Designing a minibinder against a Rhodospirillales lipoprotein domain

The target is the ABC-type transport auxiliary lipoprotein component domain-containing protein from Rhodospirillales.

Target sequence: MSFHGRQVVAIALAAFSLSACKTLSNPSTDHNTVTVERIDPNSKITNARTKRVKVSKISISVPSEGKRLAALGLRRTTYYQGSNLGSHDYRNIYKLGKGLPAVVQNTLEYVFDIDAASENTLDVSLDLTVAGSLQSNWWCKFWDVKVSTTMTMDVSAPGHPAERKVYDAKADDTYCTSLTMFPSGPAVAAQITKSLQLIVEQIIDSRSGASSDKGS

Starting binder sequence: MFKIIMKIDDLFYEIYQVFLDLDDEDQATKLQKVYYPIAVEMLTDKDEKKIIKLMKIVKKIVDKSKNKKLDKLYKKLKKEVNKYIKEIKK

Predicted starting complex, target first:
């Protein structure tokens, strides 16, 4: 399914919905809440389960639930007819919903196997940034919502210095959001989920190269 | 017309951010809720009486915080909404 095909369908549905929406209630109080959902694994990720690396424990550090944080703001750039009308940094737009540590745990268990006998432990942290580009025409506003996710992974074993790996992923999608001032929390959350899937794929790819050399 | 609508939109965003800077989530939420029907009306039926009525609600939201920056932003917003109303009457 192409990006442009979804964009055209979304535009038509949004315009139609605007006519119907004049009688609907305002957006819910959850518009600002970023509740990240679990990844939907593809065959590559599912197949990687047979090659999981054993660790005794996964410790996850993520931004605080329920609190508006500068890291969950929005860098907004507004375009009209191709012209840049300006950029603004909006602070504290979003707040993190429940369950991000559990989602990250679930994601990592596609590529790590929890085994109490393993001497290795895993410490994971996330760094999230949100950006948006707003394109406008006379009947609709389009948000290009971008999330950048950096996952830092420290693998530690007794008597060894921690081995650090850093994975970066960017995810984006386009929405028609003329009914709201900024992209919804669910829209941002969807890009975070997508970025986690991309990070898992990077982890798998880094192992396939090394595993192929040694396991063949 | 789109420049007027986009400027109105930007002014709503500026007001919203001031409420968040003041840690006034209640008024920020009320502003977001009144923005929705204004935005829908400006893009669809363009009923000036309804827009004026909704702008009175915006005024009440802004006035509750007794904040000079919000007062300035509201004056700019009202000015742009009046330009919008003038344009739709042509």
């Amino acid at each position: 399914m192409s990006f442009h095909g979804r964009q055209v369908v979304a535009i038509a549905l949004a315009a139609f919905s605007l006519s119907a929406c004049k009688t609907l209630s305002n957006p819910s109080t959850d518009h600002n809440t970023v509740t990240v959902e679990r990844i939907d694994p593809n065959s590559k990720i599912t197949n990687a389960r047979t090659k999981r690396v054993k660790v005794s424990k996964i410790s996850i550090s993520v931004p605080s639930e329920g609190k508006r944080l500068a890291a969950l703001g929005l860098r907004r750039t507004t375009y009209y007819q191709g012209s840049n009308l300006g950029s603004h940094d909006y602070r504290n737009i979003y707040k993190l919903g429940k369950g991000l540590p559990a989602v990250v745990q679930n994601t990592l268990e596609y590529v790590f196997d929890i085994d109490a006998a393993s001497e290795n432990t895993l410490d994971v942290s996330l760094d999230l940034t949100v950006a948006g580009s707003l394109q406008s025409n006379w009947w609709c506003k389009f948000w290009d919502v971008k999330v950048s996710t950096t996952m830092t992974m420290d693998v530690s074993a007794p008597g060894h210095p921690a081995e650090r790996k850093v994975y970066d992923a960017k995810a984006d999608d386009t929405y028609c959001t003329s009914l709201t001032m900024f992209p919804s929390g669910p829209a941002v959350a969807a890009q975070i989920t997508k970025s986690l899937q991309l990070i898992v794929e990077q982890i798998i790819d880094s192992r396939s190269g090394a595993s192929s050399d040694k396991g063949s | 017309m789109f420049k007027i609508i986009m400027k109105i939109d930007d002014l709503f965003y500026e007001i919203y951010q001031v409420f968040l800077d003041l840690d006034d989530e209640d008024q920020a939420t009320k502003l977001q809720k009144v923005y929705y029907p204004i935005a829908v009306e400006m893009l669809t039926d363009k009923d000036e009486k309804k827009i004026i009525k909704l702008m009175k609600i915006v005024k009440k939201i802004v006035d509750k915080s007794k904040n000079k920056k919000l007062d300035k932003l509201y004056k700019k917003l009202k000015k742009e909404v009046n330009k919008y109303i003038k344009e739709i009457k042509k």

All structures and binding outcomes here are computer predictions, not measurements.

1. The binder with D9P and Y13E is predicted to fall far short of the starting design, our initial baseline. In helix 1, Asp9 forms salt bridges with target Arg76 and Lys141, while Tyr13 lies against target Arg76, Tyr90 and Met181. The mutant cannot be placed reliably. Proline may disrupt the helix and glutamate may suit the partly nonpolar patch poorly, but their effects cannot be separated.

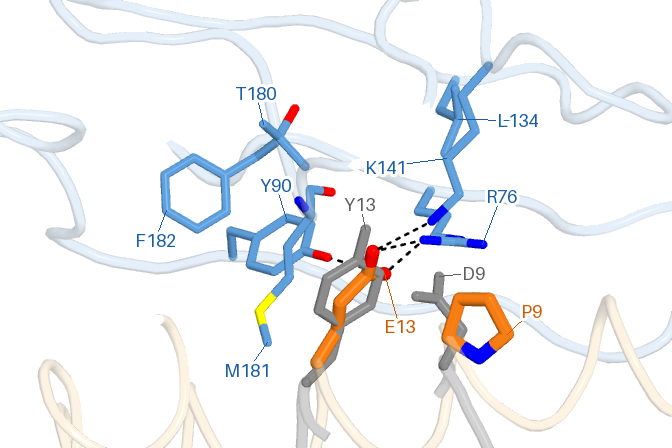
Y13E and D9P, with old side chains in gray, new ones in orange, and target residues including Arg76, Tyr90, Lys141 and Met181 in blue. Throughout, dashed lines are the polar contacts of just the one model drawn; the text follows the consensus of the predictions, so the two can differ.

2. Bottom line on Y36V: poorer predicted binding, so the baseline stands. Tyr36, in helix 2, rests against target Asn26, Pro27 and Leu179. With valine, no dependable binding arrangement emerges. The short, branched side chain probably cannot span the surface that the ring covers.

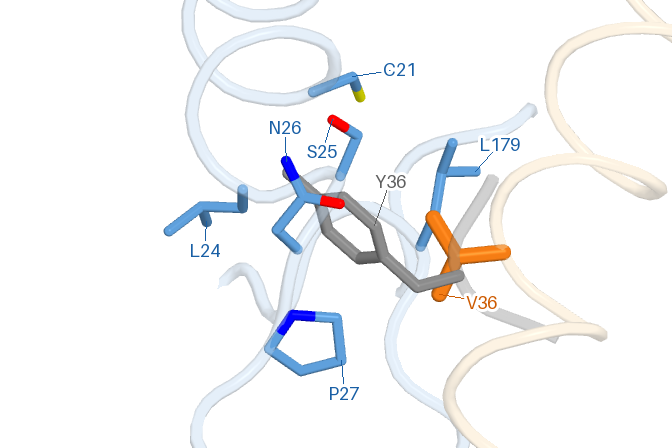
Y36V beside target Asn26, Pro27 and Leu179.

3. Grafting Y16M and Y36W onto the baseline greatly loosens its modelled grip, and both are discarded. Binder Tyr16, in helix 1, hydrogen-bonds to target Asn32 and contacts Ile93, Met181 and Phe182. Methionine lacks its ring and hydroxyl, while tryptophan may crowd the site of Tyr36. The mutant's placement is uncertain, and either mutation could be responsible.

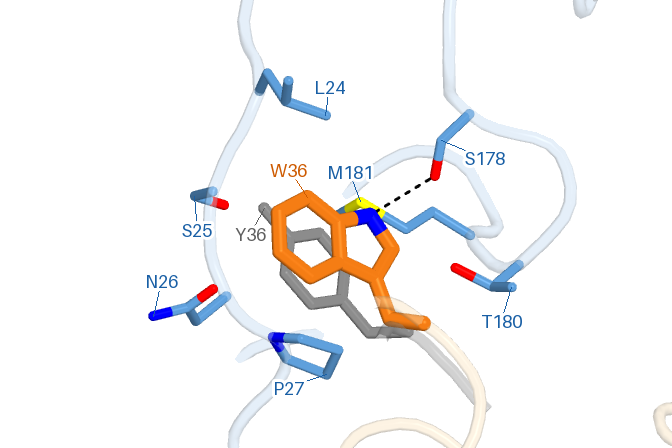
Y36W near target Leu24, Ser25, Asn26 and Pro27.

4. Once D9V and V40D are made, the binder is expected to grip more tightly, and this mutant becomes the baseline. Position 9 gives up its salt bridges and only grazes target Ser178. In helix 2, Val40's contact with target Leu179 gives way to Asp40 nestling against Lys22, Leu24 and Ser25, with hydrogen bonds to the backbone of the latter two and to the serine side chain. The binder also shifts, its Tyr16 switching from target Asn32 to Asn92. A carboxylate suits a loop's exposed amides, a plausible source of the gain, though this pair alone cannot assign credit.

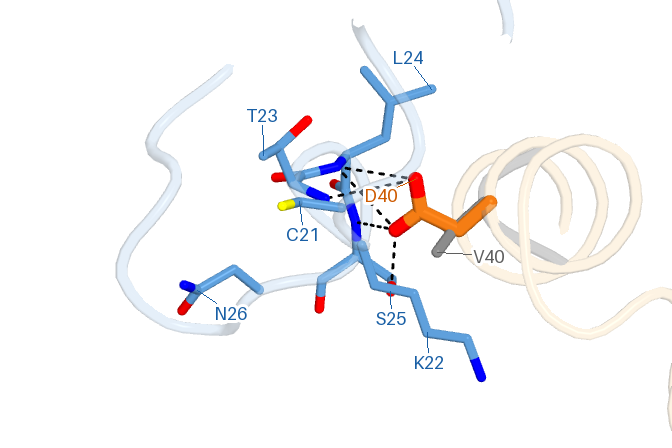
V40D near target Lys22, Leu24 and Ser25, with the old binder overlaid on the new pose.

5. If E25Q and P37L are introduced, the predicted verdict is severe impairment, so neither is kept. Both sit in helix 2, where Glu25 pairs with target Arg68 and Lys95, and Pro37 touches target Ser25. The mutant has no trustworthy docked position. Lost charge pairing, leucine's extra bulk, or both could explain this.

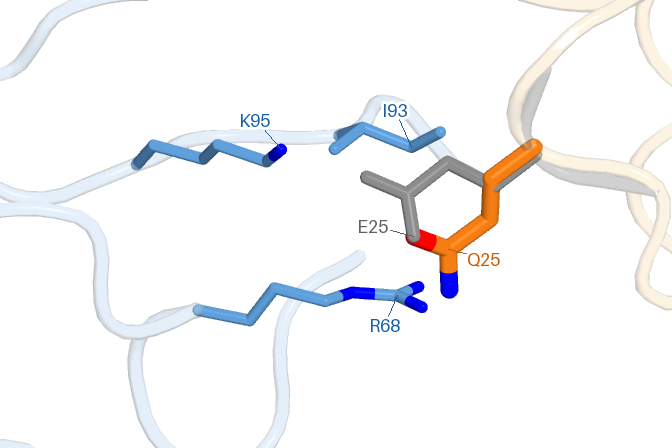
E25Q near target Arg68, Ile93 and Lys95, with the mutant overlaid on the earlier pose.

6. Swapped into the baseline, K33D leaves computed binding about the same and is not adopted. Lys33, in helix 2, has no lasting partner. Asp33 gains a hydrogen bond to the backbone of target Ser28, but the binder loses Tyr13's bond to target Met181 and some packing against Ser25. These changes may cancel.

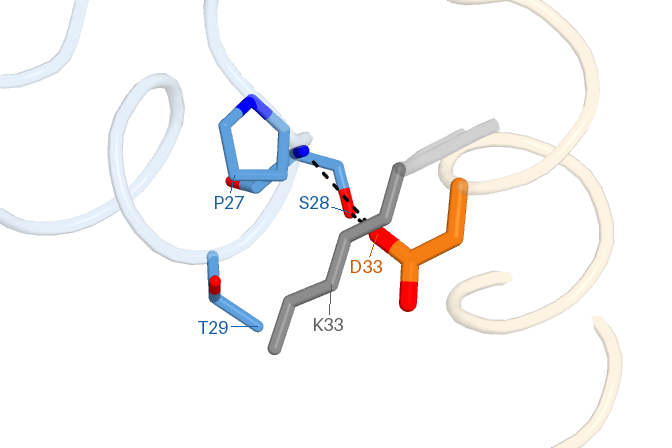
K33D beside target Pro27, Ser28 and Thr29.

7. The binder with D40E is predicted to underperform the baseline, so Asp40 stays. Glu40 merely brushes target Cys21 and Ser25, losing aspartate's hydrogen bonds to Leu24 and Ser25. The charge is unchanged, which suggests that geometry matters: one extra methylene seems to put the carboxylate out of register with the loop.

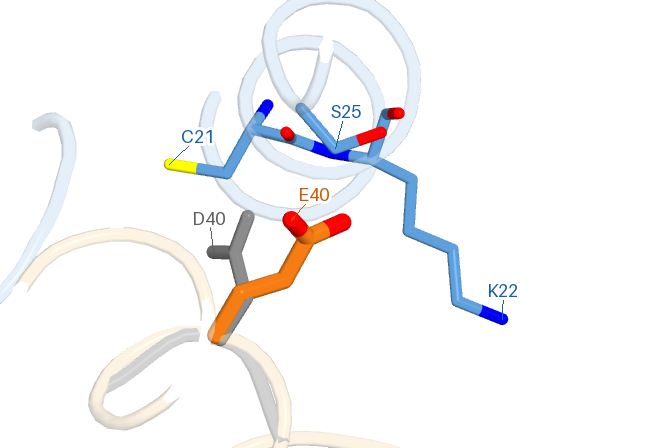
D40E near target Cys21, Lys22 and Ser25, with the old binder overlaid on the new pose.

8. Bottom line on Q17L: much poorer modelled binding, and the mutation is dropped. Gln17, in helix 1, leans on target Tyr90 and Arg91 and hydrogen-bonds to the Arg91 backbone. Leucine's side chain is similar in size but cannot make that bond, which may be why no convincing complex emerges.

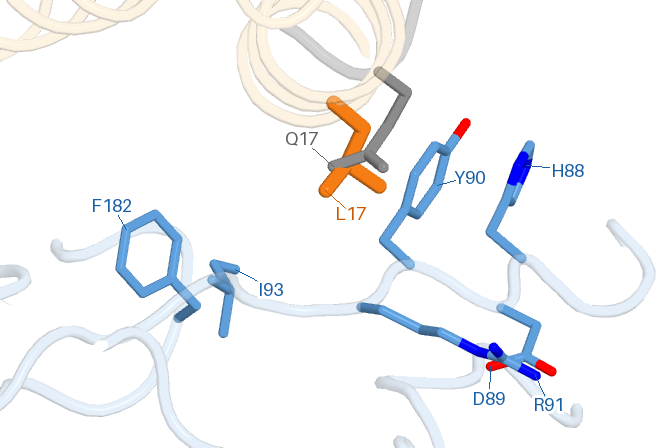
Q17L beside target Tyr90 and Arg91.

9. Grafting Q17R onto the baseline sharply loosens its predicted grip, so Gln17 remains. Arginine preserves the bond to the backbone of target Arg91 but brings a positive charge close to that residue's own, and the binder moves. Repulsion probably outweighs the retained hydrogen bond.

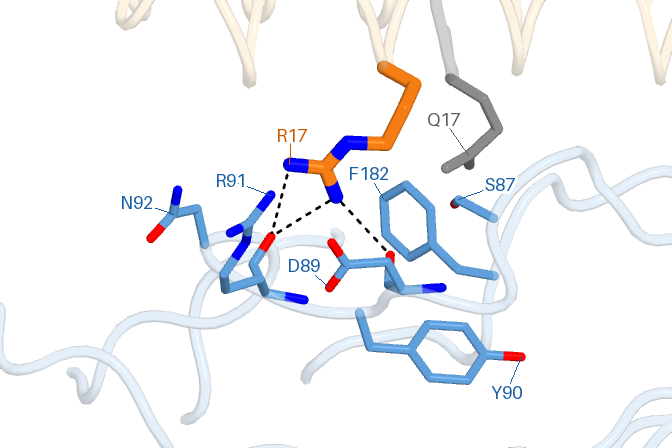
Q17R beside target Tyr90, Arg91 and Asn92.

10. Once D40A is made, the binder is expected to hold far more loosely, and the baseline is retained. Alanine's methyl group cannot reproduce the hydrogen bonds from Asp40 to target Leu24 and Ser25, and the mutant finds no reliable seat. Together with D40E, this points to aspartate as an anchor on that loop.

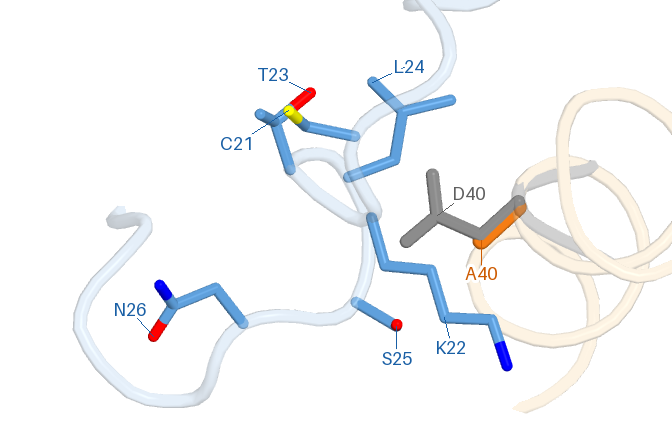
D40A near target Lys22, Leu24 and Ser25, with the mutant overlaid on the earlier pose.

11. If Y13M is introduced, the computed verdict is improvement, giving a new baseline. Met13 keeps tyrosine's contacts with target Tyr90, Met181 and Phe182, trades Lys141 for Ile93, and forfeits the hydrogen bond to the Met181 backbone. The binder resettles, bringing its Met6 against target Leu85 and Leu134. A flexible nonpolar chain may fit this hydrophobic patch better than a rigid ring, although the repositioning may also contribute.

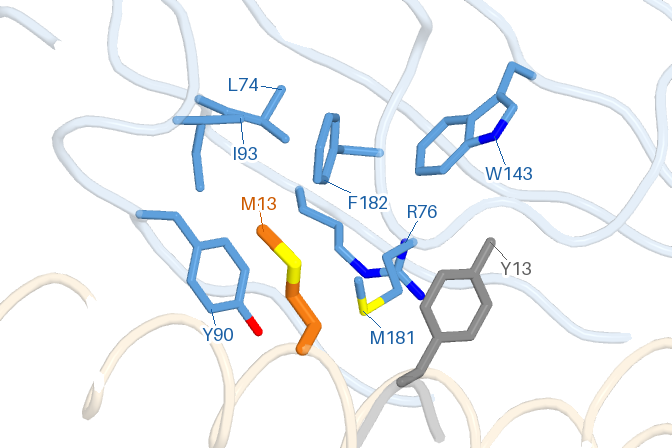
Y13M among target Tyr90, Ile93, Met181 and Phe182.

12. Swapped into the baseline, M13Q impairs predicted binding and is set aside. Gln13 still reaches target Tyr90 and Met181 but loses Ile93 and Phe182. The binder shifts and gains hydrogen bonds through its Glu14 and Tyr16, without making up the loss. Glutamine is about as long as methionine, so its polarity is the likely problem.

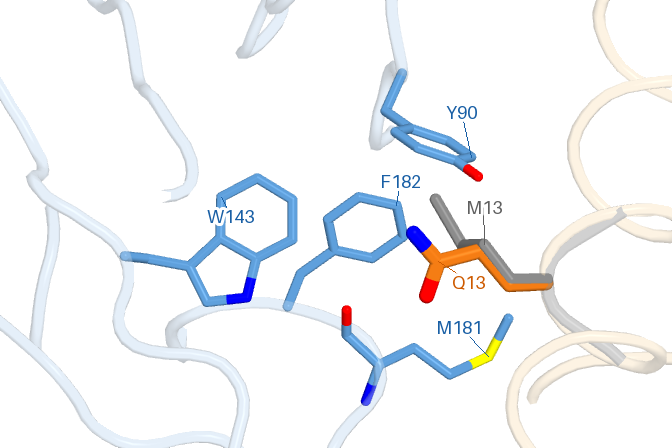
M13Q near target Tyr90, Trp143, Met181 and Phe182, with the old binder overlaid on the new pose.

13. The binder with Y35M is predicted to trail the baseline by a wide margin, so Tyr35 stays. This helix 2 residue hydrogen-bonds to the backbone of target Leu179 and covers Thr180 and Met181. Methionine retains only the Met181 contact. The exchange that helps at position 13 thus hurts here, presumably because this site uses both ring and hydroxyl.

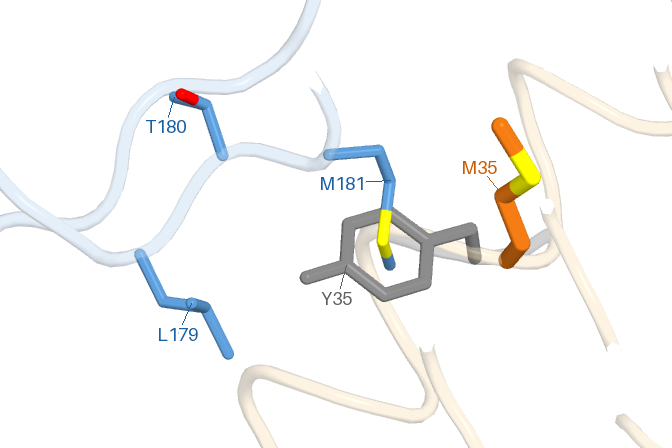
Y35M beside target Leu179, Thr180 and Met181.

14. Bottom line on I5L: improved modelled binding, and the mutation joins the baseline. In helix 1, Ile5 hardly reaches target Leu179, whereas Leu5 settles against it. The binder shifts, so its Phe2 exchanges target Tyr80 for Trp139 and its Val9 meets target Met181. Moving the side chain's branch one carbon outward may allow closer hydrophobic packing, and leucine also generally favors helices.

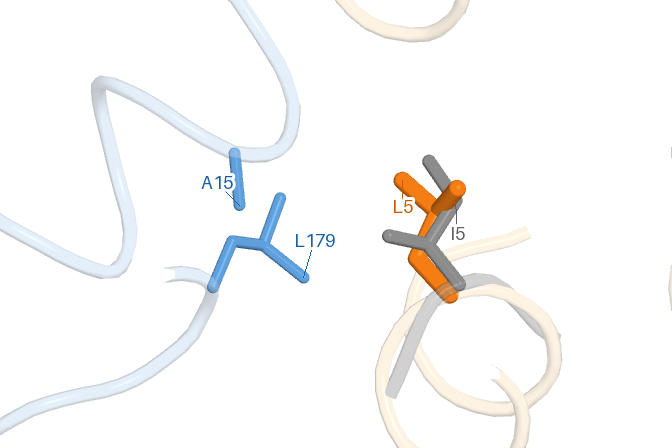
I5L near target Ala15 and Leu179, with the old binder overlaid on the new pose.

15. Grafting K3R onto the baseline leaves its predicted grip essentially unchanged, and Lys3 is kept. This lysine, early in helix 1, hydrogen-bonds to target Gln81, while arginine finds no consistent partner. The bond apparently contributes little, as is common where water competes for polar groups.

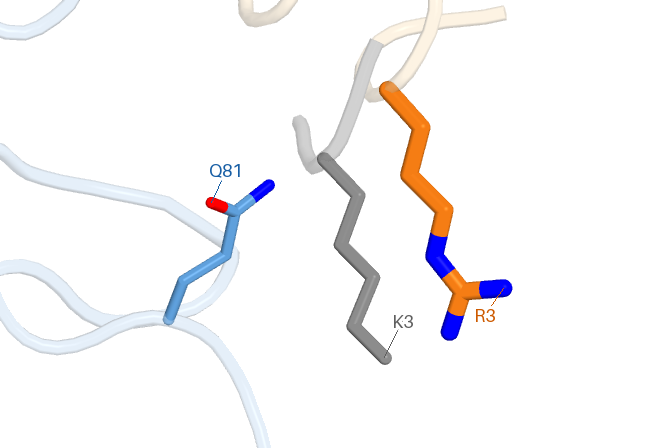
K3R with target Gln81.

16. Once L20E is made, the binder is expected to grip much more loosely, so the baseline holds. Leu20, in helix 1, lies against target Arg91 and Ile93, and the mutant's position is unresolved. Although glutamate could in principle pair with arginine, this spot seems to need nonpolar contact with the isoleucine and the arginine's hydrocarbon stem.

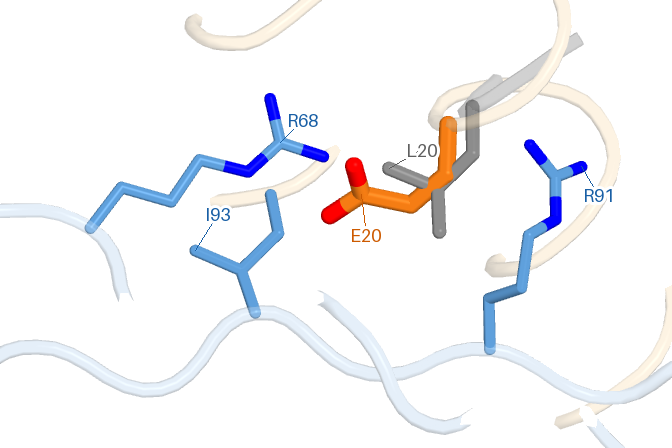
L20E near target Arg68, Arg91 and Ile93, with the mutant overlaid on the earlier pose.

17. If M13K is introduced, the predicted verdict is a large impairment, and Met13 remains. In the baseline it is surrounded by target Tyr90, Lys141, Trp143, Met181 and Phe182. The mutant yields no credible complex. Lysine would put a charge in a largely hydrophobic site, near another lysine, which is probably costly.

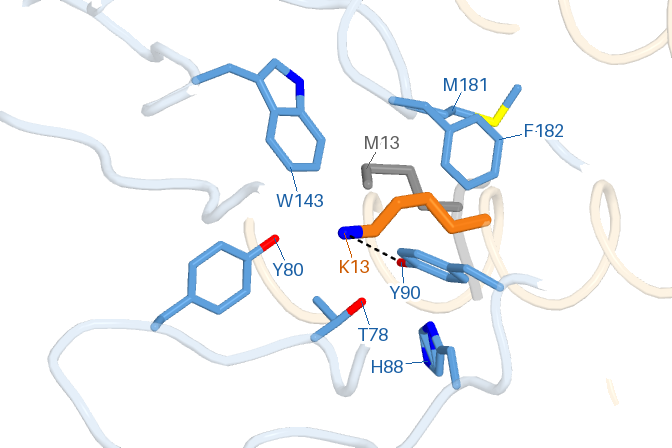
M13K among target Tyr90, Trp143, Met181 and Phe182.

18. Swapped into the baseline, Y16L and D40I severely impair computed binding, and neither is adopted. Binder Tyr16 hydrogen-bonds to target Asn92 and the Ile93 backbone, while Asp40 holds target Leu24 and Ser25. Neither new side chain can form such bonds, and the mutant cannot be docked with confidence. The result agrees with earlier losses at position 40 but does not isolate Y16L.

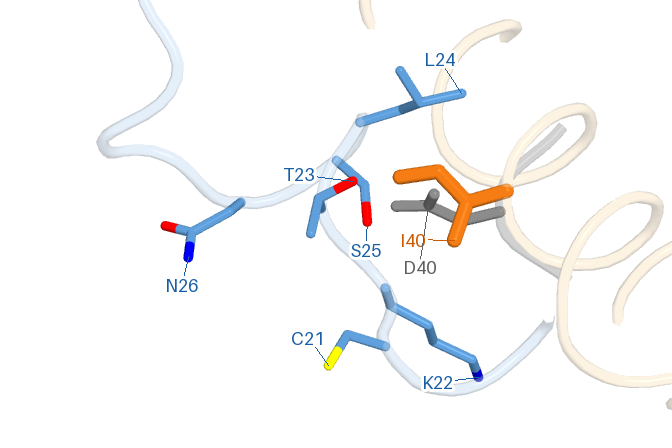
D40I near target Lys22, Leu24 and Ser25, with the mutant overlaid on the earlier pose.

The best design carries I5L, D9V, Y13M and V40D. It is predicted to bind far better than the starting design, with a confidently modelled interface.

Final binder sequence: MFKILMKIVDLFMEIYQVFLDLDDEDQATKLQKVYYPIADEMLTDKDEKKIIKLMKIVKKIVDKSKNKKLDKLYKKLKKEVNKYIKEIKK

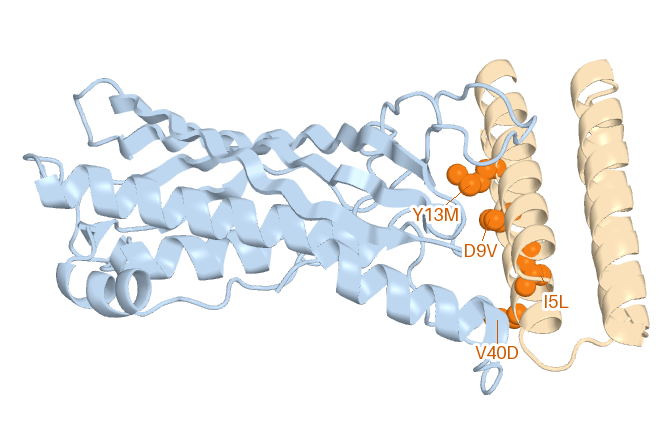
The final complex, with the target in pale blue, the binder in pale orange, and side chains that differ from the start as orange spheres.

The predictions favor a hydrophobic center supported by precisely placed hydrogen bonds to the target's backbone. On binder helix 1, they prefer methionine at 13 for the patch around target Tyr90, Met181 and Phe182, leucine at 5 against target Leu179, and leucine at 20 against target Arg91 and Ile93. The favored polar anchors are a neutral glutamine at 17 for target Arg91, tyrosine at 35 for target Leu179, and the short carboxylate of aspartate at 40 for target Leu24 and Ser25. At binder position 36, tyrosine is preferred to valine. Binder Val9, Tyr16, Glu25 and Pro37 also contact the target, but they are changed only in pairs, so their individual worth is uncertain. Positions 3 and 33 tolerate the mutations tried.

The predictions argue against polar or charged replacements for binder Met13 and Leu20, a positive charge beside target Arg91, and changes that remove the backbone-directed hydrogen bonds of binder positions 17, 35 and 40, even one as modest as aspartate to glutamate.